The starting design was a 112-residue nanobody that lay against a YrhB domain-containing protein from Pasteurella, using both its CDR loops and its framework to cover a site made largely of loops.

Target sequence: MITKQYAQNKIEKLLKSDFKDQVVILEEATIESKFCWVFFYQSKKYIETQDFSYQLAGNAPYIVSKIDGAIEETGTAYNIAHYIDIFENKMKRSKI

Starting nanobody sequence: EVQLVESGGGLVQAGGSLRLSCVASGITLSGRQLAWYRQPPGNERDWVATISGGSTHYADSVKGRFTVSRDNAKNTLYLQMNSLEPEDTATYYCWDFLGVIWGQGTLVTVSS

Modelled complex:
Amino acid sequence: MITKQYAQNKIEKLLKSDFKDQVVILEEATIESKFCWVFFYQSKKYIETQDFSYQLAGNAPYIVSKIDGAIEETGTAYNIAHYIDIFENKMKRSKI
Amino acid sequence: EVQLVESGGGLVQAGGSLRLSCVASGITLSGRQLAWYRQPPGNERDWVATISGGSTHYADSVKGRFTVSRDNAKNTLYLQMNSLEPEDTATYYCWDFLGVIWGQGTLVTVSS
């Protein structure tokens, strides 16, 4: 089992690679589920200015496995609960 | 489970009006932060308007012409578009910031 902080650090590295310093993880929005965490992110410029023109949309959150730290990108065709259910059911079927 | 479904798009002449609807199922829209975005042909999605609590916010290009509103009884987000211009031609999407979900889009074509 990996820690939440280790999982968050992995996502921060991924976001730096993709967005440099333009985004931050919304730590208060992080969801914890039985086998995963879900990390949300948003534009730093929106957070700092509250100018809605900088607010990201379509920025699908990331799932991180508690078991091995594997990262899965979610989507925006369904709500986040749908993607969490898919992940959790996959984990139940594979071992537990 | 959760869906956002946009409708009300179509072909309209410049200067005309349209009202777009975004009907939600599986969630209650009351109190949520919601937005309209638009994607012109061959371009990225651009922010149009946001409704957040009791306040509304607009991109400079649509201020005074577009109005975003919400009808809680119908669980529907609206975009009233007046004084339409050819530059408003795009597929319009509603977005739920909390649910992290798009609708499927509705096409608006404004002819000159």

All structures and effects on binding were computed rather than measured. Numbering is sequential along each chain, with no antibody scheme applied, and residues belong to the nanobody unless labelled as the target's.

W47, T50 and H57 gathered around target F52, with W47 also reaching target S53. Target Q55 formed a hydrogen bond with Q33, bonded through its backbone to Y37, and touched F97. W95 and W102 covered target A57 and G58, and W102 shared a backbone hydrogen bond with target T76. V100, I101 and V2 completed the interface. Each variant was made from, and compared with, the best design so far, called the baseline.

The first variant combined Q33F in CDR1 with S52V in CDR2. Q33 had hydrogen-bonded to target Q55, while S52 only grazed target F52. Predicted binding was much weaker, and the nanobody could not be placed reliably. Phenylalanine cannot supply the glutamine's hydrogen bond, although the effects of the two substitutions were not separated.

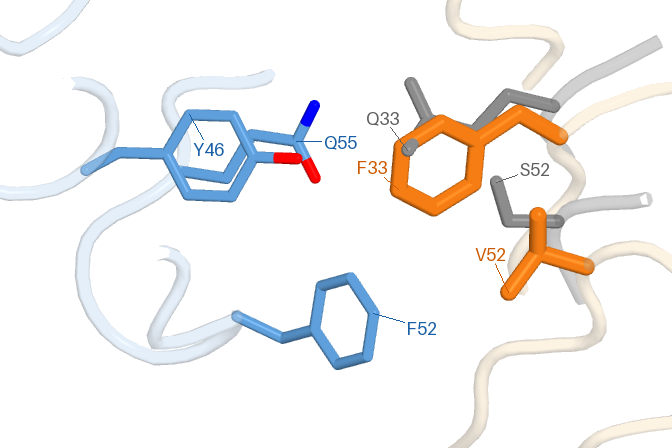
Q33F and S52V near target Y46, F52 and Q55, with old side chains in gray, new ones in orange and target residues in blue. Only one of the repeated predictions is pictured each time, with dashes for its possible hydrogen bonds; a bond that most other predictions lack is treated as absent in the text.

S52F and H57M altered two CDR2 residues beside target F52, which the serine brushed and the histidine rested against. The pair was computed to be strongly unfavorable and gave no dependable binding geometry. Crowding by the added phenyl ring or loss of the histidine ring could have been responsible.

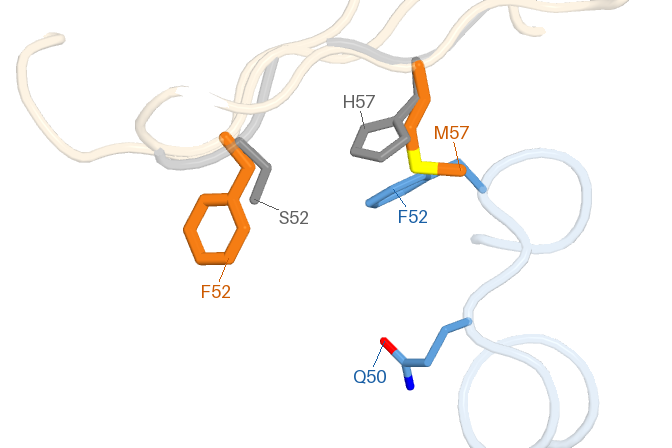
S52F and H57M overlaid on the earlier pose, with target Q50 and F52.

L98G removed a CDR3 side chain that had no persistent contact with the target. Predicted binding was essentially unchanged. Glycine made no lasting contact either, suggesting that the leucine side chain contributed little, and the substitution was not kept.

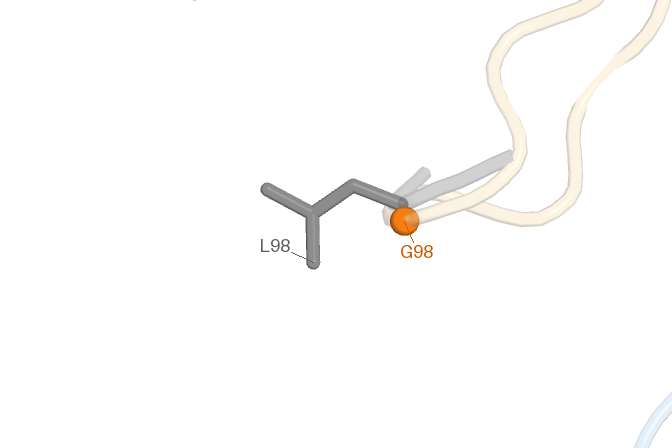
L98G, with no target residue close enough to be drawn.

Q33Y replaced the glutamine bonded to target Q55 with a larger, aromatic residue. This was predicted to diminish binding sharply, and no well-defined complex emerged. Tyrosine can form hydrogen bonds, but its rigid ring probably could not put the hydroxyl where the amide had been.

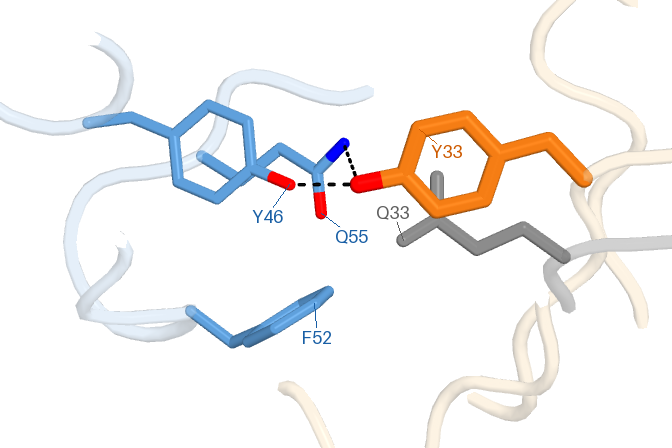
Q33Y beside target Y46, F52 and Q55.

S52L was paired with V100A in CDR3. The serine had been at the edge of target F52, and the valine had lain against target F40 and P61. Predicted binding was much stronger, and this variant became the baseline. L52 now leaned on target F52, A100 retained only the contact with target P61, and E1 settled against target H82 and hydrogen-bonded to it. Leucine may have covered the aromatic ring better, or alanine may have let CDR3 sit closer, but neither was tested alone.

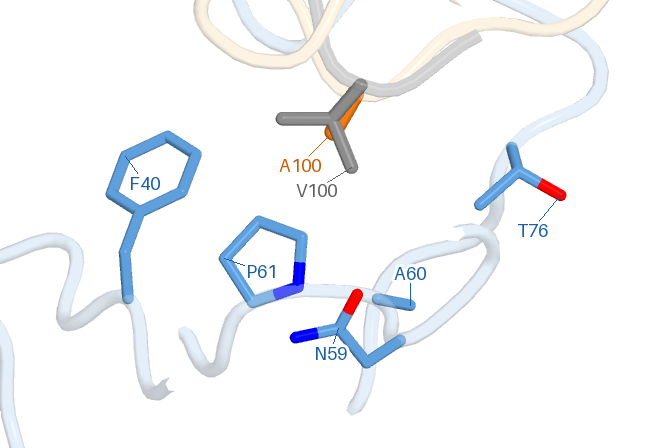
V100A among target F40, N59, A60, P61 and T76.

T50S removed a methyl group from a CDR2 residue in contact with target F52. The substitution was computed to be highly unfavorable. Serine still touched that ring, but E1 lost its hold on target H82. Threonine's branched shape may help set the angle of the whole nanobody, which would explain an effect elsewhere in the interface.

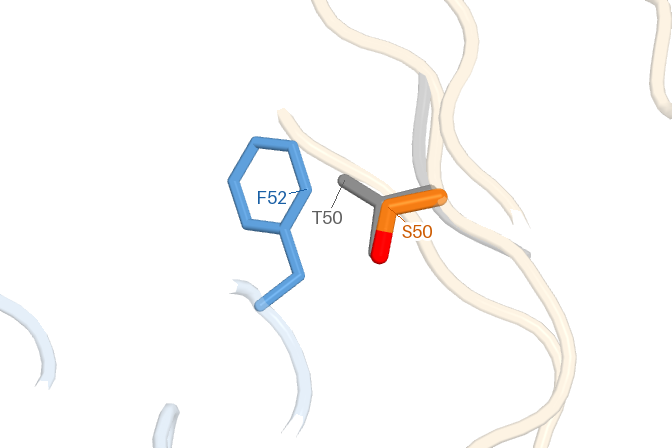
T50S next to target F52.

G99Y added a large ring to CDR3 where, in the baseline, glycine shared a backbone hydrogen bond with target I80. Predicted binding was far weaker, and the nanobody's position became uncertain. Such a bond may depend on a close approach or a backbone conformation that glycine permits more readily than other residues.

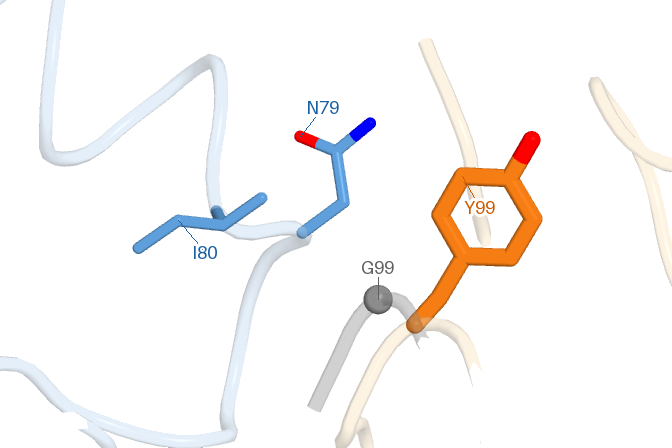
G99Y alongside target N79 and I80.

Q33H exchanged the amide bonded to target Q55 for an imidazole. It was predicted to diminish binding greatly, leaving no trustworthy model of the complex. Polarity alone appeared insufficient, perhaps because histidine presents its nitrogens at different distances and angles.

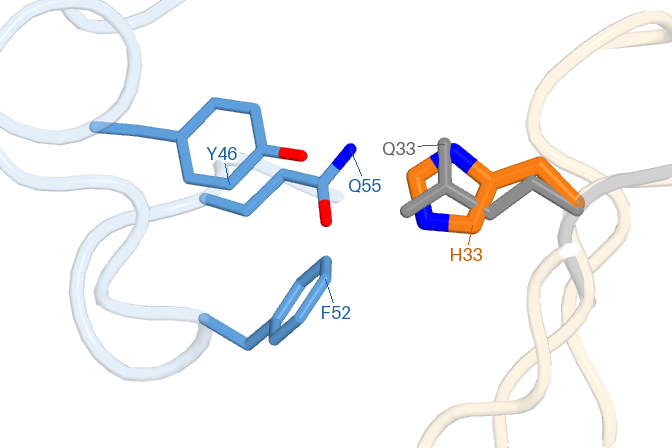
Q33H superimposed on the earlier pose, with target Y46, F52 and Q55.

Q33T put a short polar residue in place of the same partner of target Q55. Predicted binding was much weaker. Threonine made no sustained contact with the target, and E1 no longer rested against target H82. The side chain was probably too short to span the gap that glutamine bridged.

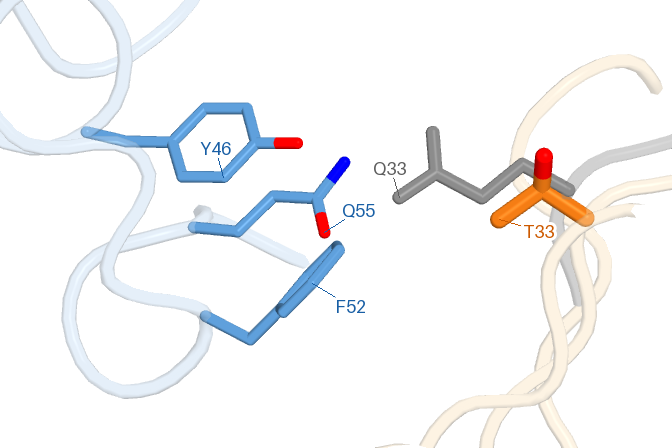
Q33T with target Y46, F52 and Q55.

Q33Y was then made in the background carrying L52 and A100, where glutamine still bonded to target Q55. It was again computed to be strongly unfavorable, with no reliable placement. The preference for glutamine thus held in both backgrounds.

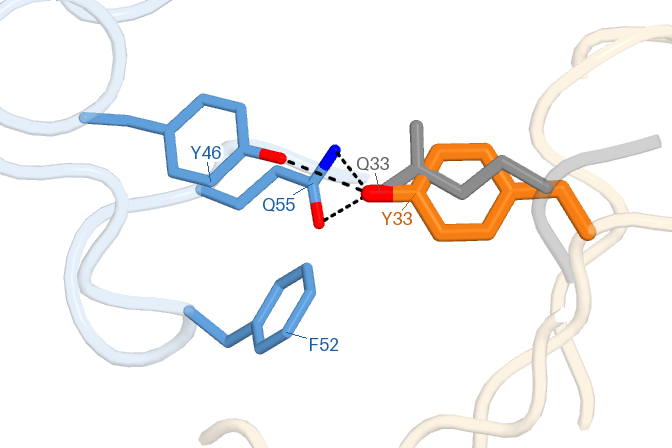
Q33Y near target Y46, F52 and Q55.

L98D introduced a negative charge where leucine now made glancing contact with target F40 and I80. It was predicted to boost binding and was carried forward. Aspartate touched those residues just as lightly, while F97 gained contact with target A57 and E1 ceased to lie against target H82. The aspartate's own contacts did not explain the gain, though a polar residue may better suit a position that buries so little against the target.

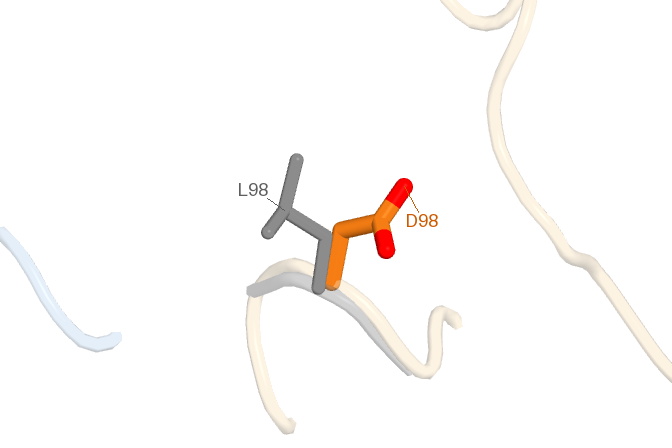
L98D, with no target residue within drawing range.

I101Q replaced a hydrophobic CDR3 residue lying along target A77, Y78 and N79. Predicted binding was stronger, and the substitution joined the baseline. Glutamine kept the contacts with target Y78 and N79 but gave up target A77. Its amide may suit this fairly polar stretch of loop, although no new hydrogen bond was seen.

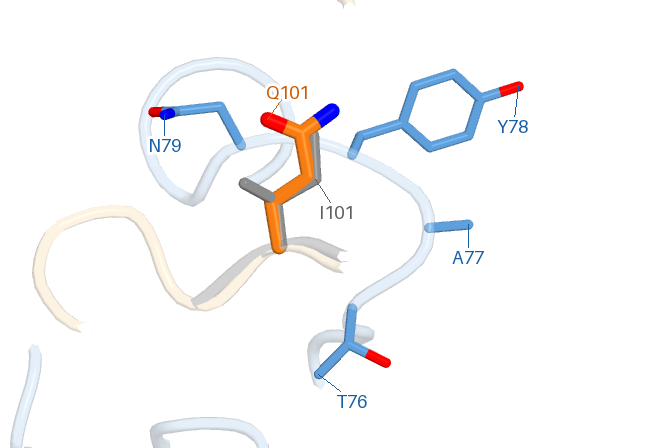
I101Q beside target T76, A77, Y78 and N79.

L52N and G99T were introduced together. By this stage L52 only skimmed target F52, while G99 kept its backbone bond to target I80. The combination was computed to be very unfavorable. The nanobody adopted a different orientation, with N52 against target N79 and a backbone hydrogen bond linking T99 to target Y46. These new partners suggested that the original fit had been disrupted, by either substitution or both.

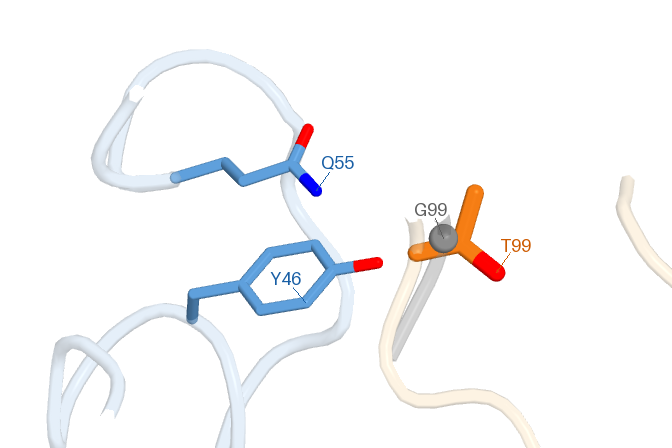
G99T with target Y46 and Q55, the earlier nanobody overlaid on the new pose.

F97G removed the CDR3 ring that lay over target Q55 and A57. Predicted binding was far weaker, and no convincing arrangement was found. Glycine probably left this loop of the target partly uncovered while also making CDR3 more flexible.

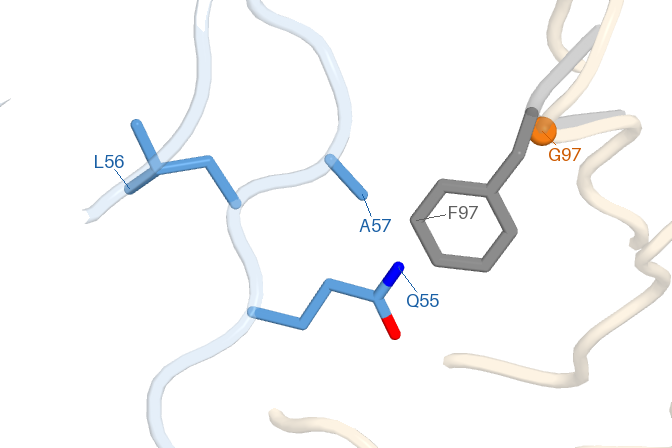
F97G laid onto the earlier pose, with target Q55, L56 and A57.

G99T and A100G changed neighbouring residues, the first bonded to the backbone of target I80 and the second touching target P61. Together they were predicted to diminish binding severely, and the binding mode was unresolved. A branched residue at 99 may have strained the loop, and glycine at 100 lacked a methyl group to meet the proline, but their shares of the loss were unknown.

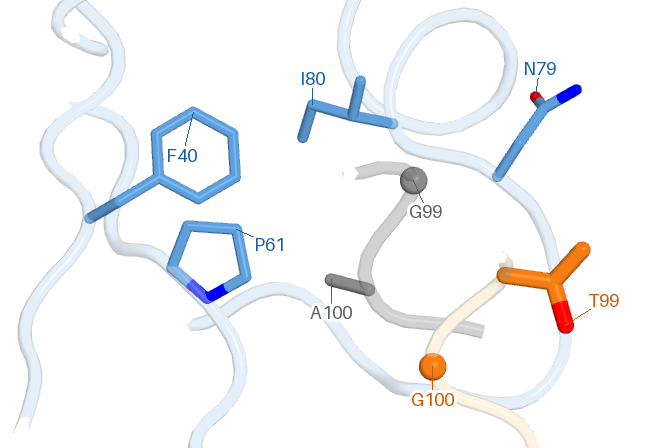
A100G and G99T near target F40, P61, N79 and I80.

L52I shifted the branch point of a side chain in marginal contact with target F52. The substitution was computed to be about neutral, so leucine stayed. Isoleucine made similarly faint contact, suggesting that this edge of the site did not distinguish the two shapes.

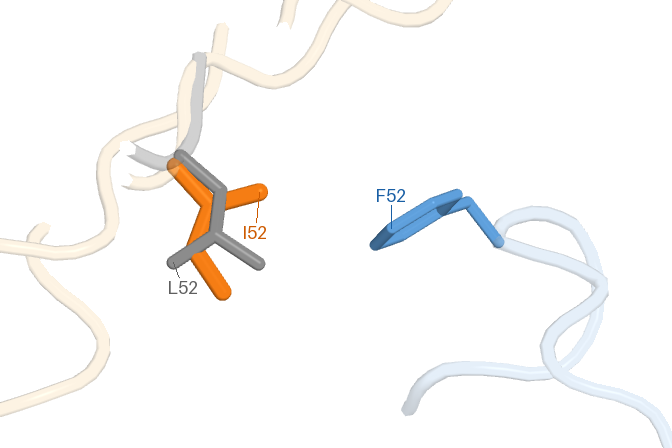
L52I beside target F52.

T50E placed a longer, charged side chain where threonine met target F52. Predicted binding was much weaker, and the complex could not be modelled with confidence. A carboxylate would be costly to bury beside a phenyl ring, and, taken with T50S, the result pointed to a need for threonine's compact, partly nonpolar shape.

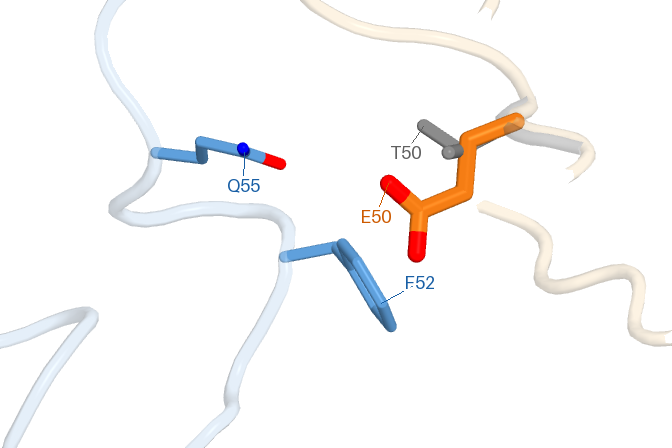
T50E overlaid on the earlier pose, with target F52 and Q55.

L52V and A100E shortened the residue bordering target F52 and gave a charge to the one touching target P61. The pair was computed to be highly unfavorable and yielded no settled orientation. Glutamate plausibly fitted poorly near the nonpolar target F40 and P61, though a contribution from valine could not be excluded.

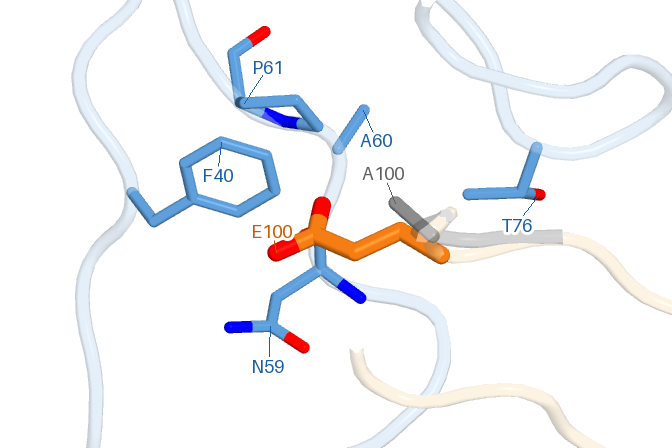
A100E superimposed on the earlier pose, with target F40, N59, A60, P61 and T76.

T50N and G99S put small polar residues at the contact with target F52 and at the backbone bond to target I80, respectively. They were predicted to diminish binding greatly, and placement was unreliable. This agreed with the apparent preferences for threonine and glycine, without showing which mattered more.

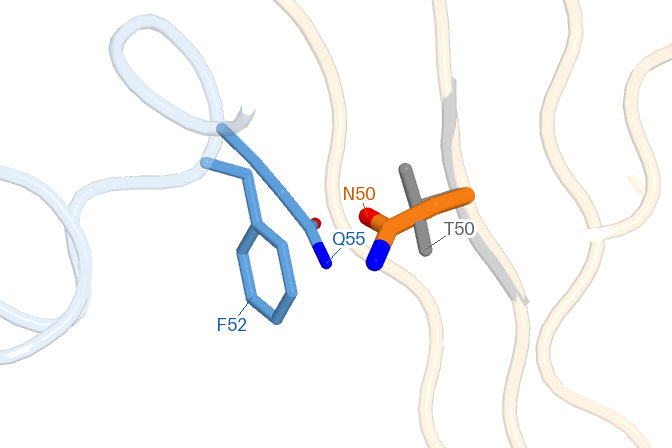
T50N laid onto the earlier pose, with target F52 and Q55.

The best design overall carried S52L, L98D, V100A and I101Q. Its predicted binding was much stronger than that of the starting nanobody, and its interface was modelled with confidence.

Final nanobody sequence: EVQLVESGGGLVQAGGSLRLSCVASGITLSGRQLAWYRQPPGNERDWVATILGGSTHYADSVKGRFTVSRDNAKNTLYLQMNSLEPEDTATYYCWDFDGAQWGQGTLVTVSS

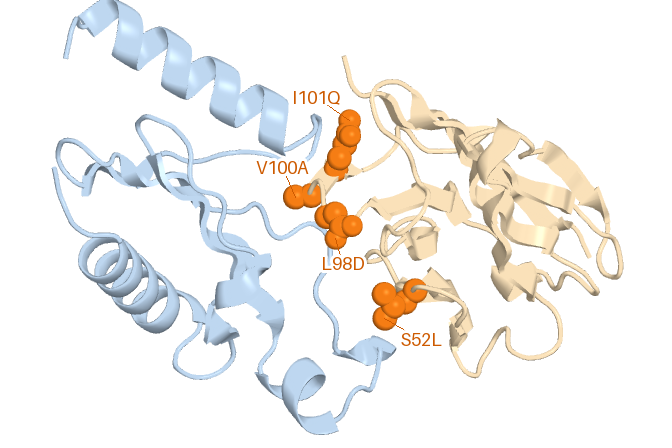
The final complex, with the target in pale blue, the nanobody in pale orange and side chains that differ from the start as orange spheres.

Taken together, the predictions favored a binder that covers target Q55, A57 and G58 with aromatic side chains and reaches target Q55 with a glutamine at position 33. Among those aromatics, F97 appeared important, while Y37, W95 and W102 kept their contacts in the final design but were never varied. Around target F52, the favored arrangement was threonine at 50 alongside W47 and H57, with leucine or isoleucine at 52. In CDR3, it was glycine at 99 for the backbone bond to target I80, a small nonpolar residue at 100 against target P61, and polar residues at the margins, namely aspartate at 98 and glutamine at 101. The benefit of A100 was seen only together with L52.

The predictions disfavored rings or a short side chain at 33, serine or glutamate at 50, and loss of the ring at 97. Every variant with a side chain at 99, or with glycine or glutamate at 100, also had much weaker predicted binding, although of these only G99Y was tested on its own.